A leucine on a loop of the target, a bacterial N-acetyltransferase domain-containing protein, meets a whole cluster of side chains from this 94-residue minibinder. The structures and binding outcomes here are all computer predictions, with nothing measured.

Target: MKTSPKQYIETPRLILRGWKEEDIPTFARLNKDDKAMEFFLNKLSYQETLDFYNRIQKEFSTNGYGLYAVEKKEDHMFIGYVGLHNITFDVDFAPAVEIGWRLLPEVWNQGYATEAASACLEYAKTTLGLKELYSFTSLPNKRSERVMQKIGMVKNKEFNHPLVSPGHPLRRHVLYKISLANI

Starting binder: RTPEEVLAENKKEFASGLAEIVSKVDDEESLKKMYRKARTLVQYYYLNGKLSKESILYLLYQAQKENPLTELRAKVVNMLIDLAKGNDMGGYGS

Backbone model:
């Protein structure tokens, strides 16, 4: 018997839910897309997308939260992810929880990332009891930084991402922070 | 330098960095701190194409086998082996 994935968060236009296998082909397309991956170290192969999907499922199992699959209510289209992720790499603000997003380029500039991320902040506060969240992106990624600003996060500092080699154009990152008591 | 020489150098650098991190594990607090550093080292070498998953696993097994380890140091190496096997070496961005 086929079961529908859990719905975690609902917004006026979107459902943030658990993942299903039917999401994988579109997720693979997202992870190969030059525009969507412009500010990431590497595009993903199909197998790497499967590994990422399985990692996301395991993180939900372990933590009770994760990167939510984002579905449009209008046409039930999977458009990417918005959600929470534990920061595990070696930085002075870890351990901590980040909020992040990655949506298909064809749905950009319609306020979807802001809508989903704002709802995710409220869910993190009220349902998960989290006290603060971080977000970070490479300096050139102004689109993502603008979303951080729109959802009320405040610039904290810049840092060199320890997983990006010295001299790489994407090494320098900006860090934003939000206290969930203030929303 | 040849590709073979680059690979050999990457293996030596990884092994040296790993040994240094593991040598600092003396209690549960340092275990947590050093695991985060070691995880970052593993991910750095994998994500930047410096070492394959297979090479990383081989070097982790060599670290486990070639030197006597305290219980806590062996625990860190085992956690890294689990990381490498579980495909947790990918990074997230936003």
């Amino acid at each position: 018997m086929k079961t529908s994935p859990k719905q975690y968060i609902e917004t006026p236009r979107l459902i943030l839910r658990g993942w299903k296998e039917e999401d994988i082909p579109t997720f693979a397309r997202l992870n190969k897309d030059d525009k969507a991956m412009e500010f990431f170290l590497n595009k993903l192969s199909y197998q790497e997308t499967l590994d990422f999907y399985n990692r996301i499922q395991k993180e939900f199992s372990t933590n009770g939260y994760g990167l939510y699959a984002v579905e449009k209510k209008e046409d039930h289209m999977f458009i990417g992810y918005v959600g929470l992720h534990n920061i595990t790499f070696d930085v002075d603000f870890a351990p901590a929880v980040e909020i992040g997003w990655r949506l298909l380029p064809e749905v950009w500039n319609q306020g979807y990332a802001t809508e989903a991320a704002s709802a995710c902040l409220e869910y993190a506060k009220t349902t998960l009891g989290l006290k603060e969240l971080y977000s970070f992106t490479s300096l050139p990624n102004k689109r993502s930084e603008r979303v951080m600003q729109k959802i009320g996060m405040v610039k904290n500092k810049e840092f060199n991402h320890p997983l990006v080699s010295p001299g790489h154009p994407l090494r320098r990152h900006v860090l934003y922070k939000i206290s969930l008591a203030n929303i | 330098r040849t590709p073979e020489e680059v690979l050999a150098e990457n293996k030596k650098e990884f092994a040296s960095g790993l040994a240094e991190i593991v040598s600092k594990v003396d209690d549960e607090e340092s275990l947590k701190k050093m695991y985060r550093k070691a995880r970052t080292l593993v991910q750095y070498y994998y994500l930047n194409g410096k070492l394959s998953k297979e090479s990383i696993l081989y070097l982790l097994y060599q670290a486990q086998k070639e030197n006597p380890l305290t219980e806590l140091r062996a625990k860190v190496v085992n956690m890294l082996i689990d990381l490498a096997k579980g495909n947790d070496m990918g990074g997230y961005g936003s």

That leucine is target Leu163. The binder's second helix lies against it and the target's Thr88–Asp90 loop, while the binder's tail reaches toward target Arg55. Each step modifies the baseline, meaning the best design so far, and all substitutions are in the binder.

With Gly93Thr, the binder shows essentially no change in predicted affinity. The tail glycine only grazes target Phe40, Tyr81 and Arg102, whereas threonine rests on target His161. The new contact brings no clear benefit, so the baseline stays.

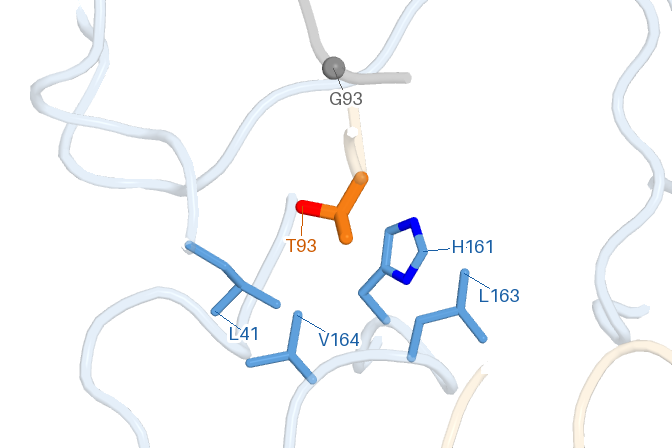
Gly93Thr near target His161 and Leu163, with the old binder laid onto the new pose (old side chain gray, new orange, target residues blue). The close-ups each come from a single predicted structure, whose polar contacts are dashed; the discussion ignores those that don't recur across predictions.

With Arg36Leu + Asn48Leu + Gly90Asp, the binder is expected to underperform the baseline badly. In the baseline's second helix, Arg36 lies against target Thr88, Phe89, Asp90 and Ala94, and Asn48 hydrogen-bonds to the target's Leu163 backbone, which leucine's side chain cannot do. Tail Gly90 brushes target Arg55. The variant has no reliable pose, and the blame cannot be apportioned.

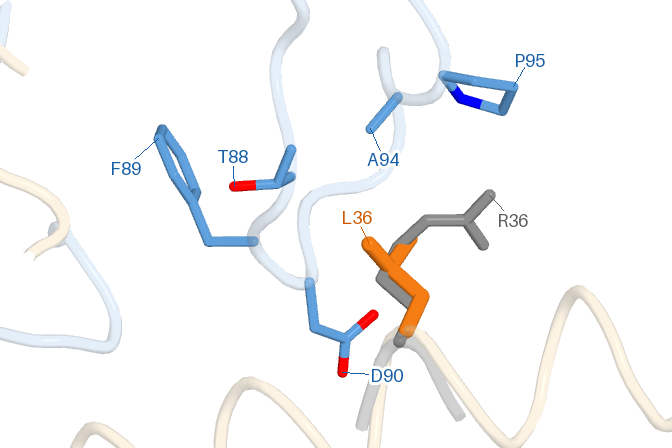
Arg36Leu beside target Thr88, Phe89 and Asp90.

For Lys37Gln + Arg39Asn + Tyr92Arg, the predicted change in binding is a decrease. Gln37 still touches target Asp90 but loses lysine's salt bridge, and the shorter Asn39 gives up the hydrogen bond to target Thr88. Arg92 keeps tyrosine's contact with target Phe52 but replaces a hydrogen bond to target Arg55 with a nearby like charge. Any of these could hurt.

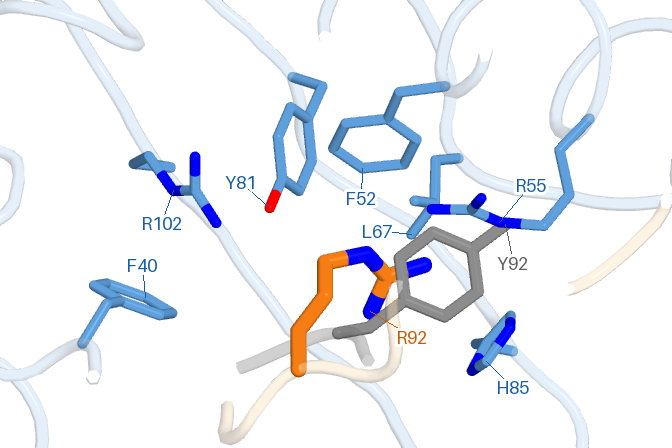
Tyr92Arg near target Phe52 and Arg55.

The modelled effect of Arg36Glu on binding is a large reduction. No dependable pose remains, and this time one substitution is responsible. A negative charge probably sits poorly where arginine lay against target Asp90.

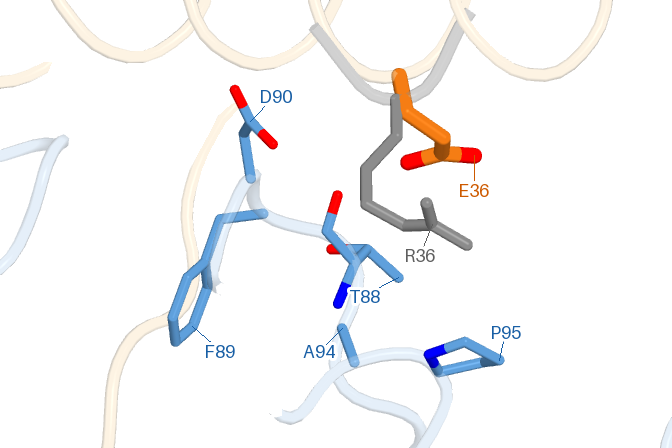
Arg36Glu by target Thr88, Asp90 and Ala94.

Predicted binding after Gly86Asn is stronger. This fourth-helix position goes from no lasting target contact to a glancing one with target Lys58, while binder Arg39 loses its hydrogen bond to target Thr88. The contacts don't explain the gain. This becomes the baseline.

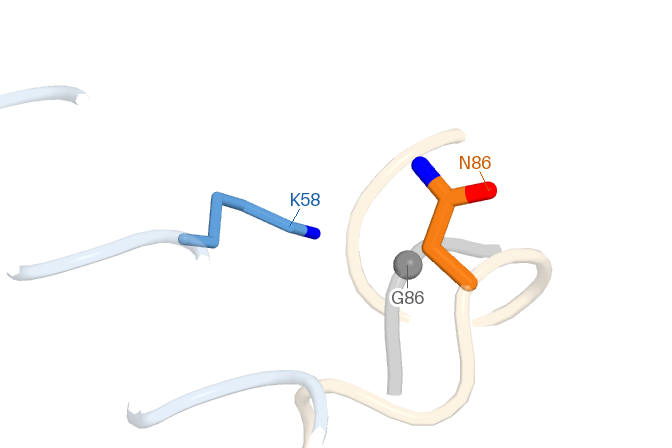
Gly86Asn and target Lys58.

With Lys37Gln + Asp88Glu + Tyr92Gln, computed binding stays about where it is. Gln37 again loses the salt bridge to target Asp90. Glu88 keeps the one to target Lys58 and also packs against that lysine, while Gln92 trades contact with target Arg55 for a hydrogen bond to target His85. Gains and losses may cancel, and nothing carries forward.

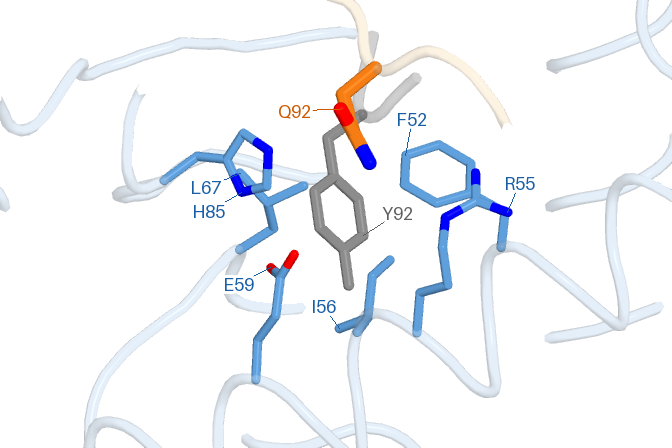
Tyr92Gln among target Phe52, Arg55 and His85.

The binder carrying Arg36Gln + Lys37Pro shows a steep loss of predicted affinity. It gives up the arginine that here hydrogen-bonds to the target's Ile87 backbone and the lysine paired with target Asp90, and no trustworthy pose emerges. Proline may also distort the helix.

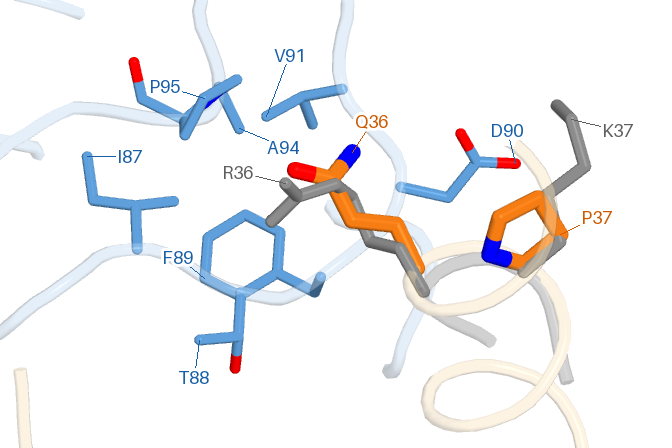
Arg36Gln + Lys37Pro along target Ile87, Thr88 and Asp90.

As long as Gln43Leu is included, the binder is predicted to fall far behind the baseline. Both side chains pack against target Leu163, so a hydrophobic partner looks reasonable. However, binder Tyr92 leaves target Phe52 and His85 for Leu163, and binder Arg39 regains its bond to target Thr88. The tail's rearrangement may matter, but the local contact doesn't explain the drop.

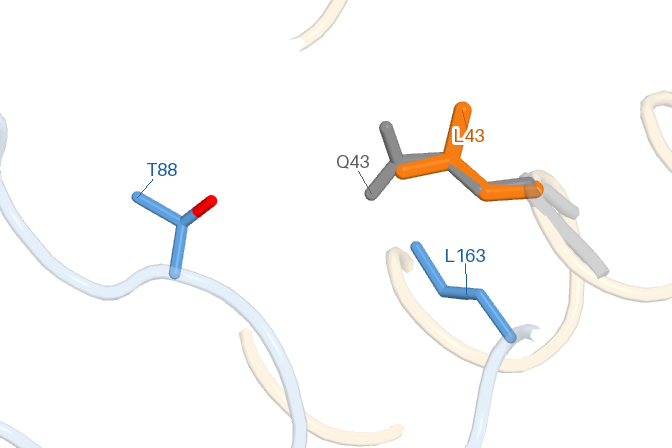
Gln43Leu with target Thr88 and Leu163.

For Tyr44Thr + Asn87Arg, the prediction is a sharp decrease in binding. Helix residue Tyr44 covers target Leu163 and Ser165, a span threonine probably cannot match. Tail Asn87 rests on target Asp51, its backbone bonded to target Arg55, which an arginine might repel. With no credible pose, both remain suspects.

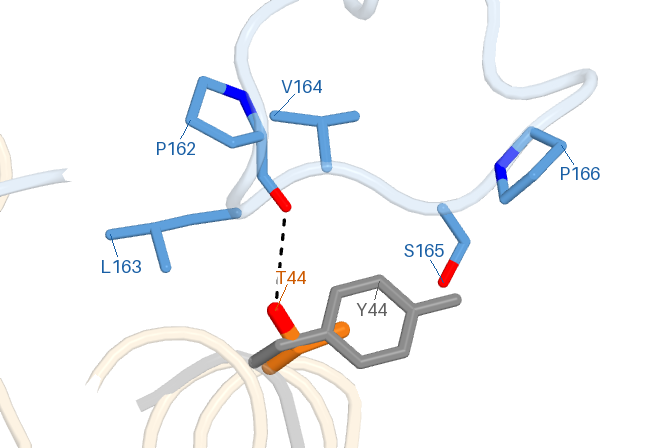
Tyr44Thr beside target Leu163 and Ser165.

The computed effect of Met79Lys + Gly91Gln + Gly93Thr is an improvement in binding. Position 79, in the fourth helix, has no persistent target contact either way. Position 91 swaps a backbone hydrogen bond to target Arg55 for a bond to the target's Asn42 backbone and packing on target Leu44. Thr93 now hydrogen-bonds to target Glu98. Replacing two glycines may steady the tail, though Gly93Thr alone was neutral earlier. All three enter the baseline.

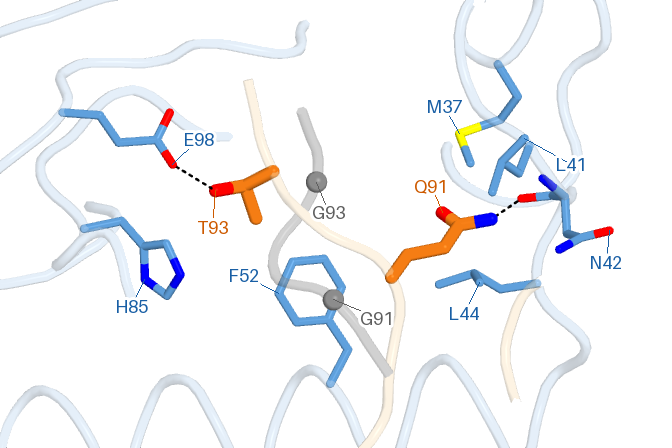
Gly91Gln + Gly93Thr with target Asn42, Leu44 and Glu98.

Modelled binding after Asp88Tyr + Tyr92Ser is weaker. Tyr88 lies against target Arg55 and Lys58 and hydrogen-bonds to the lysine, but the salt bridge is gone. Position 92 only skims target Phe40 before and after. The lost charge pair is a plausible cause, though it isn't isolated.

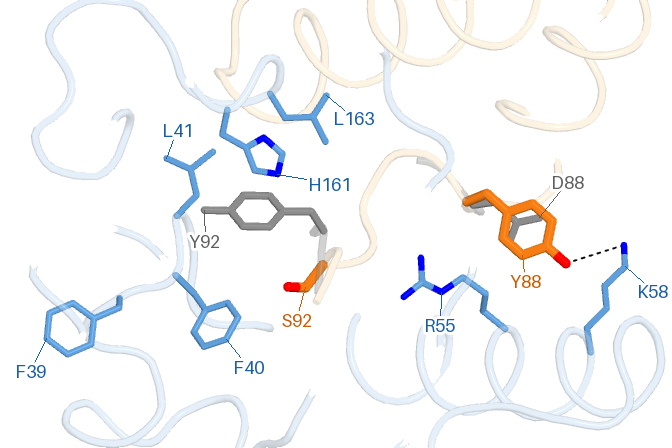
Asp88Tyr + Tyr92Ser with target Phe40, Arg55 and Lys58.

With Arg36Tyr, predicted binding goes down. The ring keeps target Thr88 and Ala94 and adds Pro95, but loses Phe89 and Asp90. It does less damage than glutamate did, which suggests that bulk partly serves here, while a long, positive side chain serves better.

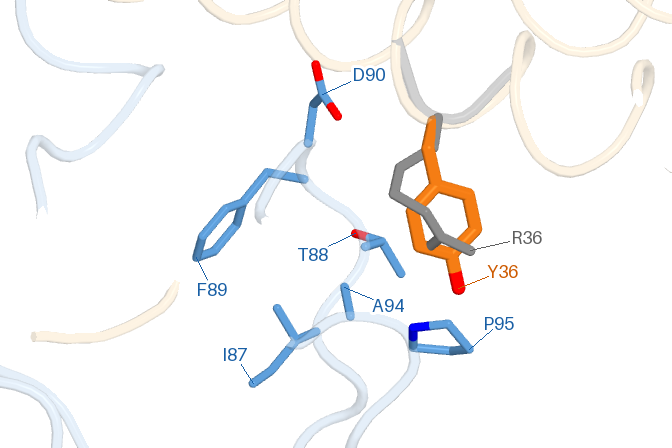
Arg36Tyr against target Thr88, Ala94 and Pro95.

Compared with the baseline, Asp88Glu + Ser94Arg shows a gain in predicted affinity. The longer Glu88 retains the salt bridge to target Lys58 and packs against it and target Arg55. The terminal serine makes only faint contacts. Arg94 instead lies against target Phe40 and Phe136, pairs with target Glu98, and hydrogen-bonds to the target backbone at Ile99 and Phe136. Arginine looks like the main contributor, though it is never tested alone. Both are kept.

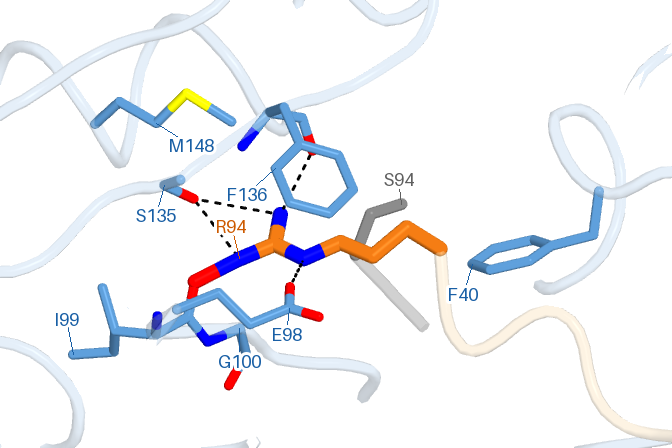
Ser94Arg among target Phe40, Glu98, Ile99 and Phe136.

With Arg39Met + Gln43Lys + Asn87Gly, the binder is expected to trail the baseline by a wide margin. Met39 and Lys43 keep their predecessors' contacts with target Thr88 and Leu163, respectively. Gly87 loses the packing on target Asp51 and the backbone bond to target Arg55. A looser tail could be responsible, as could another change at position 43.

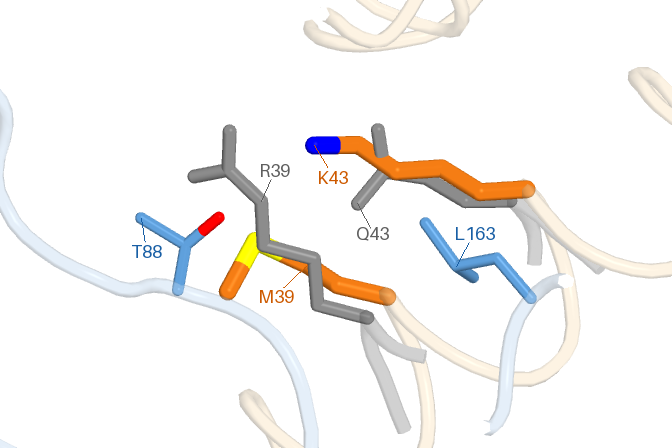
Arg39Met + Gln43Lys by target Thr88 and Leu163.

For Arg39Leu + Asn86Asp + Thr93Gln, the predicted change in binding is a decrease. Leu39 hardly reaches target Thr88, where arginine packed, and Asp86 only grazes target Lys58 despite its opposite charge. Position 93 moves from target His85 to Phe40, and binder Asn87 loses its backbone bond to target Arg55. No single cause can be picked out.

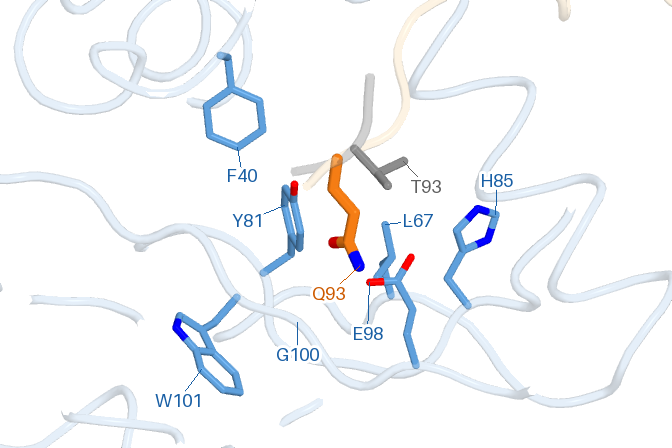
Thr93Gln near target Phe40, His85 and Glu98.

The best design overall carries Met79Lys + Gly86Asn + Asp88Glu + Gly91Gln + Gly93Thr + Ser94Arg. It is predicted to bind far better than the start, with a confidently modelled interface.

Final binder: RTPEEVLAENKKEFASGLAEIVSKVDDEESLKKMYRKARTLVQYYYLNGKLSKESILYLLYQAQKENPLTELRAKVVNKLIDLAKNNEMGQYTR

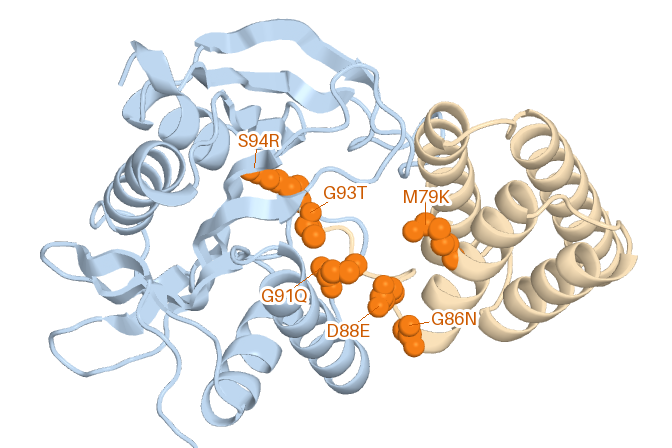
The final complex, with the target pale blue, the binder pale orange and side chains that differ from the start as orange spheres.

The predictions favor leaving the binder's second helix intact. Position 36 wants a long, positive side chain against the target's Asp90 loop, and position 43 prefers glutamine beside target Leu163. Lys37, Arg39, Tyr44 and Asn48 are worth keeping too, though they are only changed in combinations.

In the tail, the predictions favor asparagine at 87 against target Asp51, an acid at 88 for target Lys58, and arginine at 94 between target Glu98 and the neighboring phenylalanines. Just before the tail, asparagine beats glycine at 86. Avoid an acid or aromatic at 36 and leucine at 43, and be wary of proline in the helix or added positive charge beside target Arg55.